The target is bacterial NADPH-dependent 7-cyano-7-deazaguanine reductase.
Target sequence: MSSHSPAVPAPSRPTKTMERFHNPRPERDYEIRFDCPEFTCLCPLTGQPDFATIKISYTPDQFCVELKSLKMYLWSFRDTGAFHEAVTNEICDDLVKLLDPRHLKVEADFWVRGGITTIVTAEHRKGESPHLNLQEATERAATQGAPGKSL
Starting binder, a 91-residue minibinder: MTPFELAEEYAEKLKEYADEEEKRKVDEDKEWGLEKMENAENGYQALYYLWLFKWKVIEDNEFYDFDNPPYQEIREEFLDKFREIHREIDR

Backbone model:
């Protein structure tokens, strides 16, 4: 009876697969910004909906995300159970894997619930790791005259 | 404005750009959404079903280009009102 899920979705239905295209001006640092106010997912503990505006900004290197595929990707979360922190970082990670951008920031502004508004920000910069291996950082400073060595 | 009134308004605006078969499907999806919202456990669940109805009518009628006029404007108006209803439920 209710096994007709594939018959309901249109051909352009939501998917976690995003598309990319070659950056037309890779020699220029420029910023692309998306405001995505139609995001929803479900609380994994209660099944209740969470609504959010997802703001994405990035400076492309070689690749840009194709806009329609990004919308389908974000919409694919509508029936997914995920904590606010988890989904924000997942979107960031997925975009970093797809685009390898010079800089990317994902800000999820979850609408008020129970008197609390949650904003989660995930950020990535190419060549900078928030969890730099101490040995790697020391080696780079020693070979390139990084600030810690140039005292 | 109530969630039920927003569902009616959204359906009527979409039907302005729909042929007769599409109008029938919009009304079917609206009735689905109204029933789900009527039987919802709480206000947040009612809003979830209103949200699902918003997308279901697009999927069922293959209104693929929701970023272009007139759908972009209809979507933006819906979101503004939806957000206000959400604030009222949380307050």
């Amino acid at each position: 009876m209710s096994s007709h899920s594939p018959a309901v979705p249109a051909p352009s239905r939501p998917t976690k697969t995003m598309e990319r295209f070659h950056n037309p001006r890779p020699e220029r640092d420029y910023e692309i910004r998306f405001d995505c106010p139609e995001f929803t997912c479900l609380c994994p503990l209660t099944g209740q909906p969470d609504f959010a505006t997802i703001k994405i900004s990035y400076t492309p290197d070689q690749f840009c995300v194709e806009l329609k595929s990004l919308k389908m990707y974000l919409w694919s979360f509508r029936d997914t159970g995920a904590f606010h922190e988890a989904v924000t970082n997942e979107i960031c990670d997925d975009l970093v894997k797809l685009l390898d951008p010079r800089h990317l920031k994902v800000e999820a502004d979850f609408w008020v619930r129970g008197g609390i508004t949650t904003i989660v920000t995930a950020e990535h910069r190419k060549g900078e790791s928030p969890h730099l291996n101490l040995q790697e950082a020391t080696e780079r400073a020693a070979t390139q005259g990084a600030p810690g060595k140039s005292l | 404005m109530t969630p039920f009134e927003l569902a009616e308004e959204y359906a009527e605006k979409l039907k302005e750009y729909a042929d007769e078969e599409e109008k029938r499907k919009v009304d079917e999806d609206k009735e689905w959404g109204l029933e789900k919202m009527e039987n919802a456990e709480n206000g947040y669940q009612a809003l979830y079903y209103l949200w699902l109805f918003k997308w279901k009518v697009i999927e069922d009628n293959e209104f693929y280009d929701f970023d272009n006029p007139p759908y972009q404007e209809i979507r933006e108006e819906f979101l503004d009102k939806f957000r206000e209803i959400h604030r009222e439920i949380d307050r």
Every structure and every verdict below is computed, drawn from a score on a modeled interface, and none has been measured.

The first round was L47G + L79F + R83M. Leu47, in the binder's helix 3, made slight contact with the target's Phe51. Leu79 and Arg83 sit in helix 5, where Leu79 packed on the target's Pro37 and Glu38, and Arg83 lay against its Trp111. The triple substitution was predicted to diminish binding severely. The model no longer settled on a convincing placement for the binder, so no new contacts can be read. Glycine tends to loosen a helix, which may have contributed, but the three changes cannot be separated. The starting binder remained the working design.

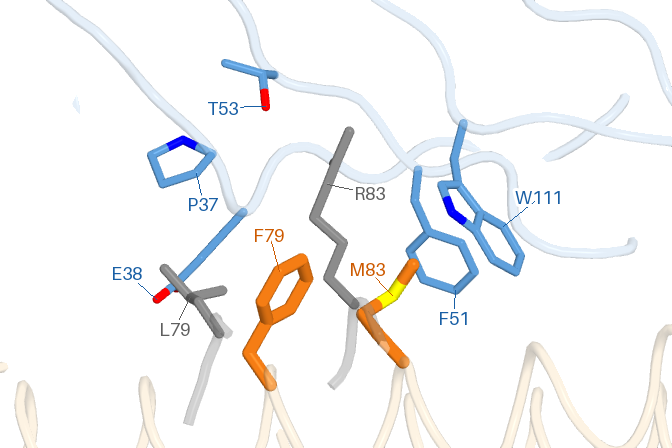
Close-up of L79F and R83M, with the old side chains in gray, the new ones in orange, and the target's Pro37, Glu38, Phe51, Thr53 and Trp111 in blue. In every panel, a dashed line is a polar contact in that particular model; the description keeps to bonds found in a majority of the models.

Next came R75Y + D90W, both in helix 5. Arg75 formed a salt bridge with the target's Glu38. Asp90 packed on Val112 and Arg113 and hydrogen-bonded to the backbone of Gly114 and Gly115. This pair scored far below the working design, and neither change was kept. Tyr75 found no lasting contact on the target, while Trp90 packed on Val112, Arg113 and Gly114 without the old hydrogen bonds. The binder also shifted in its modeled pose. Tyrosine carries no charge to pair with Glu38, a likely part of the loss.

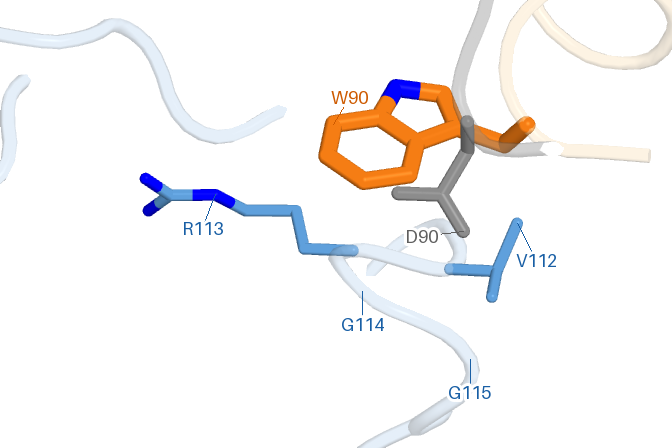
Close-up of D90W, with the target's Val112, Arg113, Gly114 and Gly115.

R75H + F82Y + R83K returned to helix 5. Besides Arg75 and its salt bridge with Glu38, it altered Phe82, which packed on the target's Phe51 and Trp111, and Arg83, which packed on Trp111. The combination was expected to reduce affinity, and the working design stood. His75 only grazed Glu38, Tyr82 kept Phe51 but lost Trp111, and Lys83 had just light contact with Pro37 and Trp111. A weakened charge pair and thinner aromatic packing together offer a plausible reason.

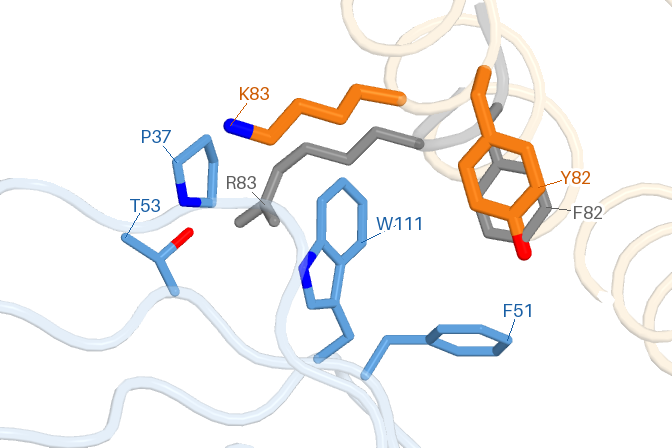
Close-up of F82Y and R83K, with the target's Pro37, Phe51, Thr53 and Trp111.

The following round, Y48I + R75E, paired a helix 3 position with Arg75. Tyr48 packed on the target's Leu42 and Pro49 and hydrogen-bonded to the backbone of Arg78; Arg75 still held its salt bridge with Glu38. The double substitution scored far below the working design and was dropped. Its modeled placement was too uncertain to show what the new side chains touched. Isoleucine cannot replace tyrosine's side-chain hydrogen bond, and glutamate would bring a negative charge toward Glu38, so either change could have hurt.

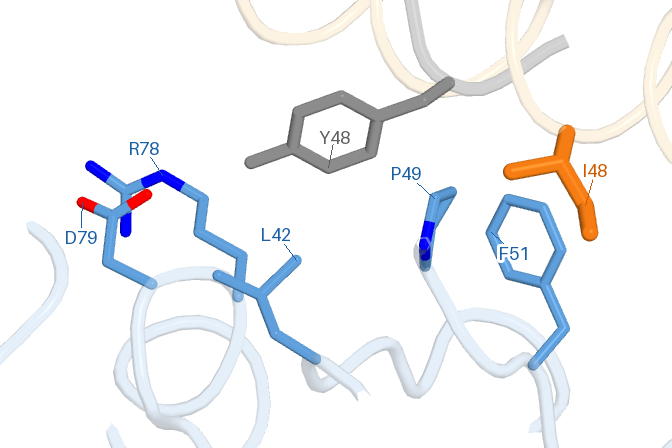
Close-up of Y48I, with the target's Leu42, Pro49, Phe51, Arg78 and Asp79.

E59D + F66M was milder on paper. Glu59, in helix 3, made a salt bridge with the target's Arg78, while Phe66, in helix 4, had no steady contact with the target. Binding was predicted to diminish, so both residues stayed as they were. Asp59 preserved the salt bridge and Met66 remained without a steady partner. The pose did shift, costing Tyr48 its packing on Leu42 and Gln45 its hydrogen bond to the backbone of Gly47, but the contacts at the substituted positions do not explain the result.

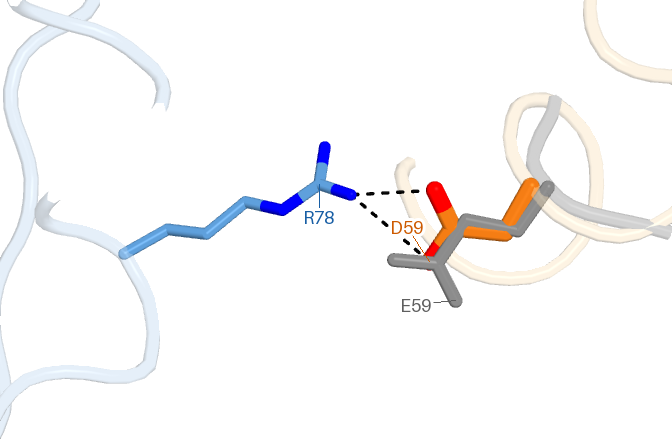
Close-up of E59D, with the old binder laid onto the new pose and the target's Arg78 shown.

Y44Q + L52S changed two helix 3 residues. Tyr44 packed on the target's Pro49, and Leu52 on Arg78. The pair scored below the working design and was not carried forward. Neither Gln44 nor Ser52 held a steady contact, and the shifted pose also lost Tyr48's hydrogen bond to the backbone of Arg78. Exchanging an aromatic and a greasy side chain for polar ones probably stripped away useful packing.

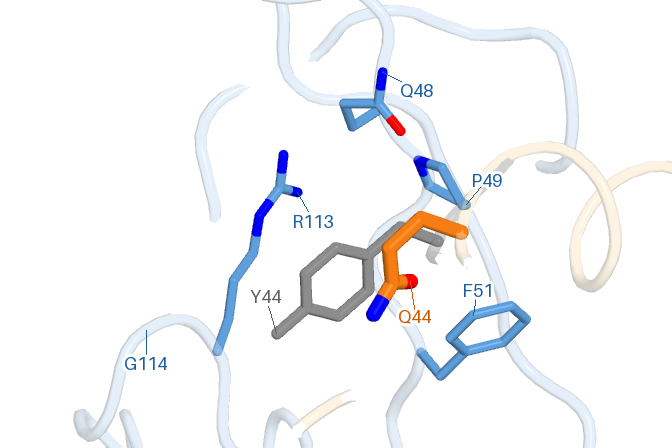
Close-up of Y44Q, with the target's Gln48, Pro49, Phe51, Arg113 and Gly114.

W55Q + H86Y joined a helix 3 position to one in helix 5. Trp55 packed on the target's Glu38 and Trp75; His86 packed on Phe51, Trp111 and Val112. Here affinity was expected to be enhanced by a wide margin, and both substitutions entered the working design. Gln55 still packed on Trp75 and gained hydrogen bonds to Arg78 and to the backbone of Glu38. Tyr86 retained all three packing partners and added a hydrogen bond to the backbone of Val112. The pose shifted as well, bringing Tyr48 against Arg78 and pairing the binder's Asp60 with Arg13, while Asp67 lost Lys71. Added polar contacts alongside retained packing are a reasonable explanation, though the two changes were not tested apart.

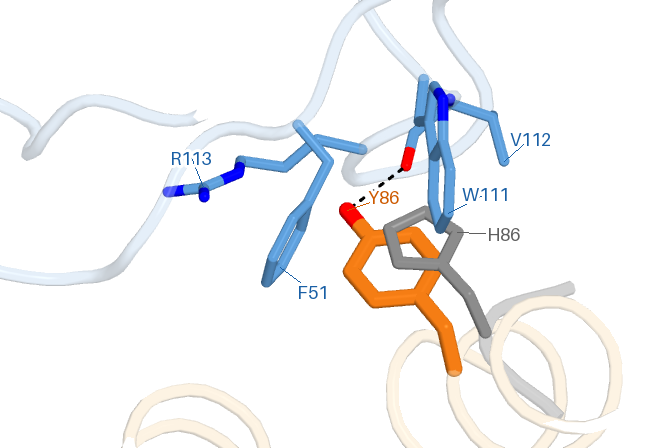
Close-up of H86Y, with the target's Phe51, Trp111, Val112 and Arg113.

K56D + D65E then exchanged two charged residues. Lys56, in helix 3, had no steady target contact, whereas Asp65, in helix 4, formed a salt bridge with the target's Lys71. The pair was predicted to diminish binding, leaving the working design unchanged. Yet Asp56 formed a new salt bridge with Arg78, Glu65 kept the one with Lys71, and Tyr64 gained packing on Lys68. Judged by contacts alone this should have helped; they do not account for the lower score.

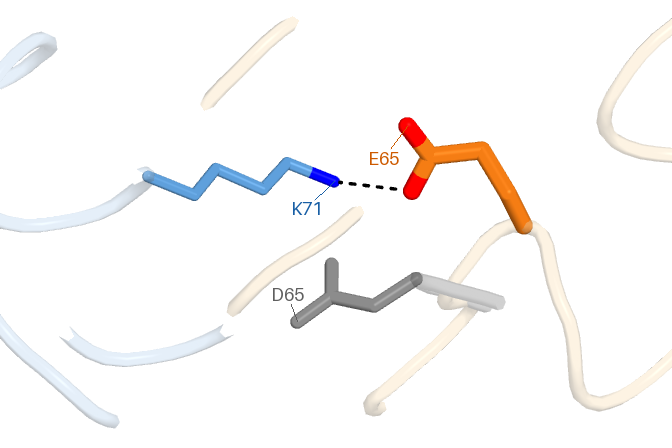
Close-up of D65E, with the old binder laid onto the new pose and the target's Lys71 shown.

D29N + W51F + D65E tried the helix 4 change again in new company. Asp29, in helix 2, did not steadily touch the target. Trp51, in helix 3, packed on the target's Glu38, Thr40 and Phe51, and Asp65 again paired with Lys71. This trio scored above the working design, and all three substitutions were carried forward. Asn29 remained without a steady contact, and the binder's new Phe51 packed on the same three residues as the tryptophan. Glu65 kept Lys71, although it also lay near the like-charged Glu38. Elsewhere, Glu41 and Asn42 gained hydrogen bonds to Gln48, and Tyr44 moved onto Arg113. The smaller aromatic ring may simply fit well enough, but no single change can claim the gain.

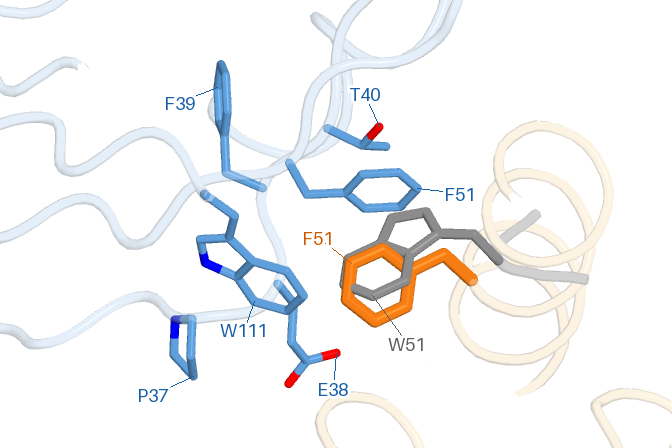
Close-up of W51F, with the target's Pro37, Glu38, Phe39, Thr40, Phe51 and Trp111.

Y10F + Y48W + K56D began from that updated binder. Tyr10, in helix 1, had no steady target contact. Tyr48 now packed on Thr40, Leu42, Pro49 and Arg78, with hydrogen bonds to Asp79 and the backbone of Arg78. Lys56 lay near Arg78, a like charge. The trio was expected to reduce affinity and was set aside. Phe10 made no steady contact. Trp48 kept much of the packing and the backbone hydrogen bond but lost the one to Asp79, while Asp56 paired with Arg78. Losing that polar contact may have mattered; the new salt bridge evidently did not make up the difference.

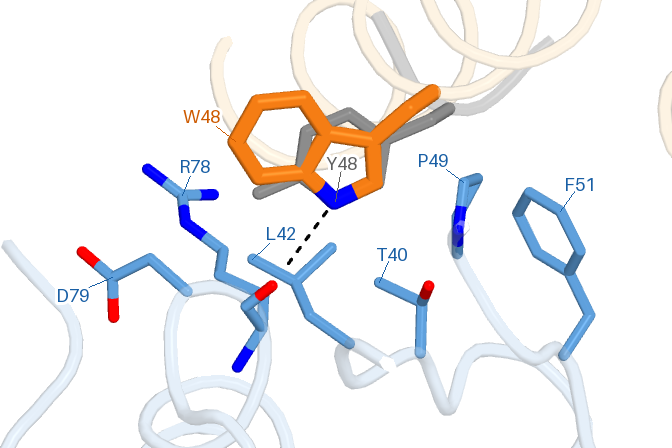
Close-up of Y48W, with the target's Thr40, Leu42, Pro49, Phe51, Arg78 and Asp79.

With Y44W + K56D + Y64D, the helix 3 residue Tyr44, packed on Arg113, was changed along with Lys56, still near Arg78, and helix 4's Tyr64, which had no steady contact. The result scored below the working design, which carried on unaltered. Trp44 reached both Pro49 and Arg113, Asp56 paired with Arg78, and Asp64 touched nothing steadily. Meanwhile Glu59 lost its own salt bridge with Arg78, so one charge pair may merely have replaced another.

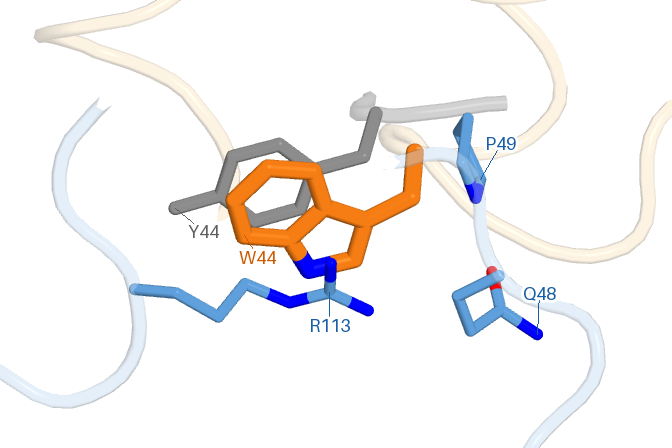
Close-up of Y44W, with the target's Gln48, Pro49 and Arg113.

Y44W + Q45I + K56D kept two of those changes and added one at Gln45, a helix 3 residue with slight contact to Gln48 and Pro49. Tyr44 and Lys56 started from the same surroundings as before. Binding was again predicted to diminish, and nothing was adopted. Trp44 packed on Pro49 but not Arg113, Ile45 packed on Gln48, and Asp56 paired with Arg78. Glu59 lost Arg78 and Asp60 lost Arg13, so the loss of existing charge pairs may have outweighed the added packing.

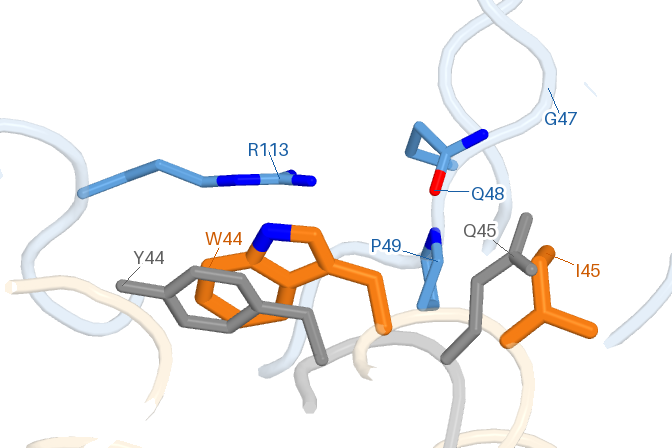
Close-up of Y44W and Q45I, with the target's Gly47, Gln48, Pro49 and Arg113.

Y48K + R83H left Lys56 alone. It replaced Tyr48, with its broad packing and hydrogen bonds around Arg78 and Asp79, and Arg83, packed on Trp111. The pair was expected to reduce affinity, and the working design held. Lys48 hydrogen-bonded to Thr40 and to the backbone of Cys41 and Arg78, and packed on Thr40, Pro49 and Phe51. His83 still packed on Trp111. Lysine offers plenty of polar contact but no aromatic ring, and it puts a positive charge near Arg78, a likely drawback.

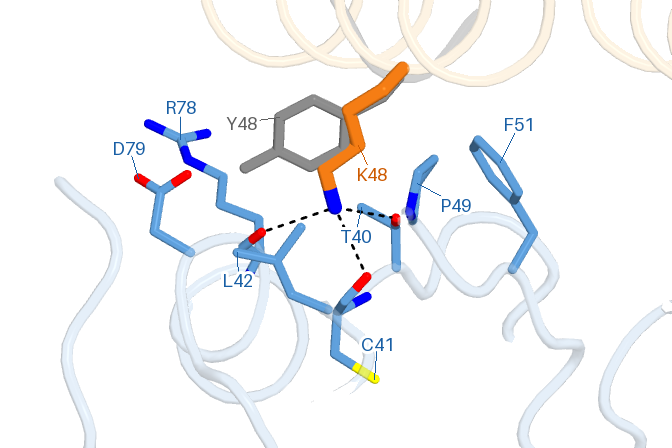
Close-up of Y48K, with the target's Thr40, Cys41, Leu42, Pro49, Phe51, Arg78 and Asp79.

N42D + R83K paired a loop residue, Asn42, which hydrogen-bonded to the target's Gln48, with Arg83 on Trp111. The score was essentially level with the working design, so neither substitution was taken up. Asp42 had only slight contact with Gln48, and Glu41 lost its hydrogen bond there too. Lys83 still packed on Trp111, and the backbone of Glu59 gained a hydrogen bond to Arg13. Lysine preserves the positive charge of arginine, which may help explain why so little changed.

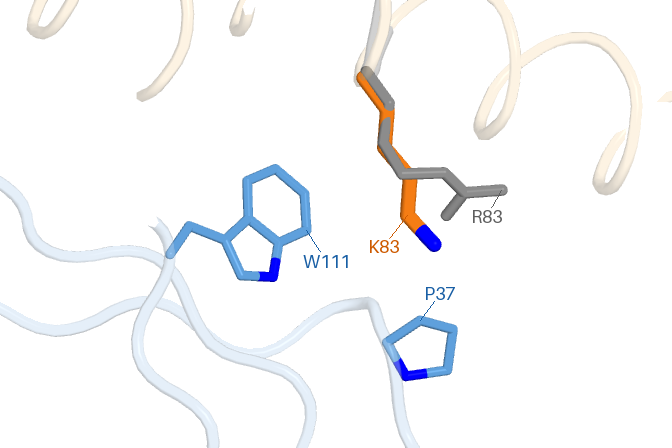
Close-up of R83K, with the target's Pro37 and Trp111.

Y48W + K56D repeated an earlier pairing without the change at Tyr10. Tyr48 began with its full set of contacts, and Lys56 near Arg78. The double substitution scored below the working design and was discarded, so the earlier deficit did not depend on Y10F. Trp48 held all its packing partners, adding Asp79, but not the hydrogen bond to that residue. Asp56 paired with Arg78 as Glu59 let go of it. The missing hydrogen bond and the exchanged charge pair are both possible causes.

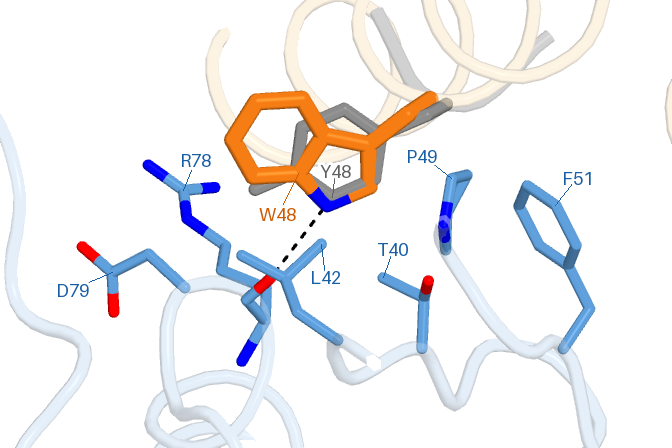
Close-up of Y48W without Y10F, with the target's Thr40, Leu42, Pro49, Phe51, Arg78 and Asp79.

N42D + Y44W + Q55I touched the loop and two helix 3 positions. Asn42 hydrogen-bonded to Gln48, and Tyr44 packed on Arg113. Gln55 packed on Trp75, with hydrogen bonds to Arg78 and the backbone of Glu38. Predicted binding was practically unchanged, and the working design was retained. Asp42 kept its hydrogen bond, Trp44 packed on both Pro49 and Arg113, and Ile55 packed on Trp75 and Arg78 without any hydrogen bonds. Extra packing may have offset the lost polar contacts.

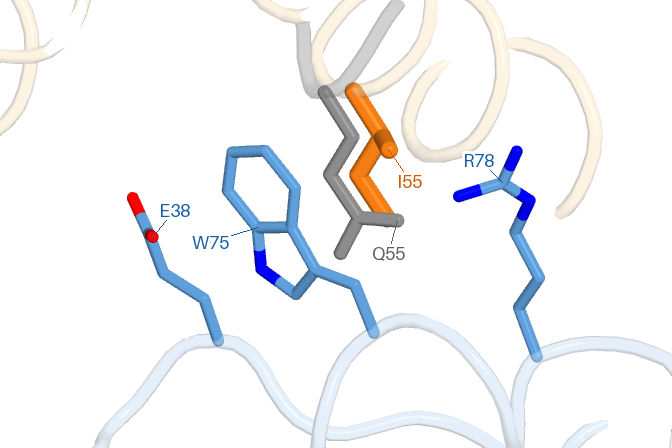
Close-up of Q55I, with the target's Glu38, Trp75 and Arg78.

N42D + K56D combined the loop change with the recurring one at Lys56. Asn42 hydrogen-bonded to Gln48, and Lys56 lay near Arg78. The pair was predicted to diminish binding, and neither change was adopted. Asp42 kept its hydrogen bond and Asp56 paired with Arg78, but Glu59 lost Arg78 and Asp60 lost Arg13. Since N42D had twice appeared in level-scoring combinations, K56D is the likelier source of the deficit, perhaps by disturbing the existing charge pairs.

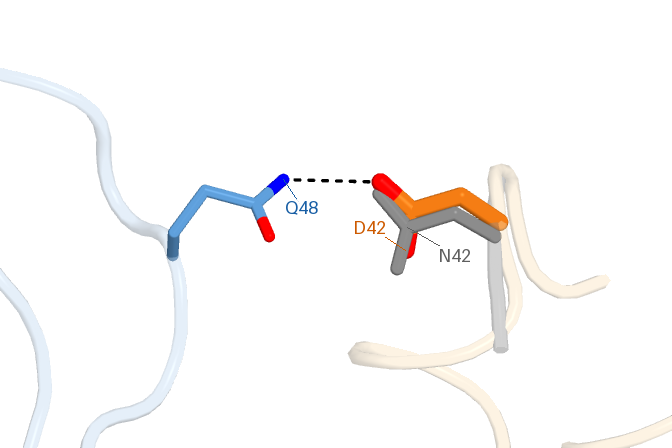
Close-up of N42D, with the target's Gln48.

The best design overall was therefore the starting binder with W55Q + H86Y + D29N + W51F + D65E, scoring far above where it began.
Best design: MTPFELAEEYAEKLKEYADEEEKRKVDENKEWGLEKMENAENGYQALYYLFLFKQKVIEDNEFYEFDNPPYQEIREEFLDKFREIYREIDR

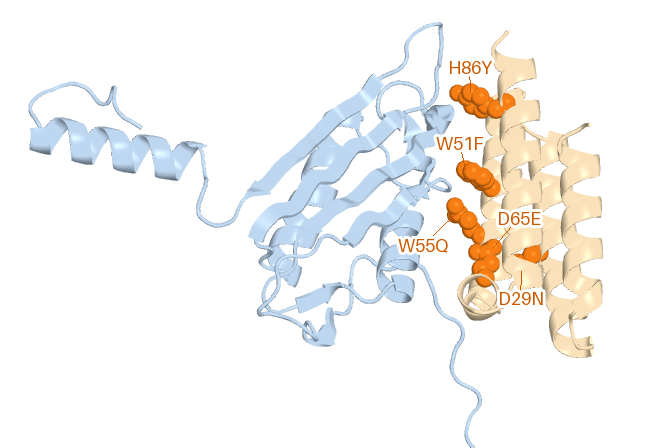
The whole final complex, with the target in pale blue, the binder in pale orange, and the side chains that differ from the start as orange spheres.

What the predictions favor is a binder that lays helices 3 and 5 across the target's strands and the Trp111 to Gly115 loop, with helix 4 reaching Lys68 and Lys71. Position 48 should stay tyrosine: it joins packing to hydrogen bonds around Arg78 and Asp79, and isoleucine, tryptophan and lysine all came in losing combinations. Position 51 needs an aromatic side chain, and phenylalanine serves. Position 55 suits glutamine, though isoleucine held level in company. At position 44, an aromatic ring looks safer than glutamine.

In helix 5, arginine at 75 answers Glu38; tyrosine, histidine and glutamate all appeared in losing rounds. Phenylalanine at 82 and tyrosine at 86 suit the Phe51 and Trp111 surface, while position 83 seems to tolerate lysine as well as arginine. An acidic residue at 65 pairs with Lys71. Glu59 is best left to hold Arg78, though its aspartate variant was tested only alongside F66M. The clearest thing to avoid is aspartate at 56: it gained a salt bridge with Arg78 every time, yet every combination containing it scored lower. It was never tried alone, so that warning remains strong but not proven, and a new contact is best weighed against those it may displace.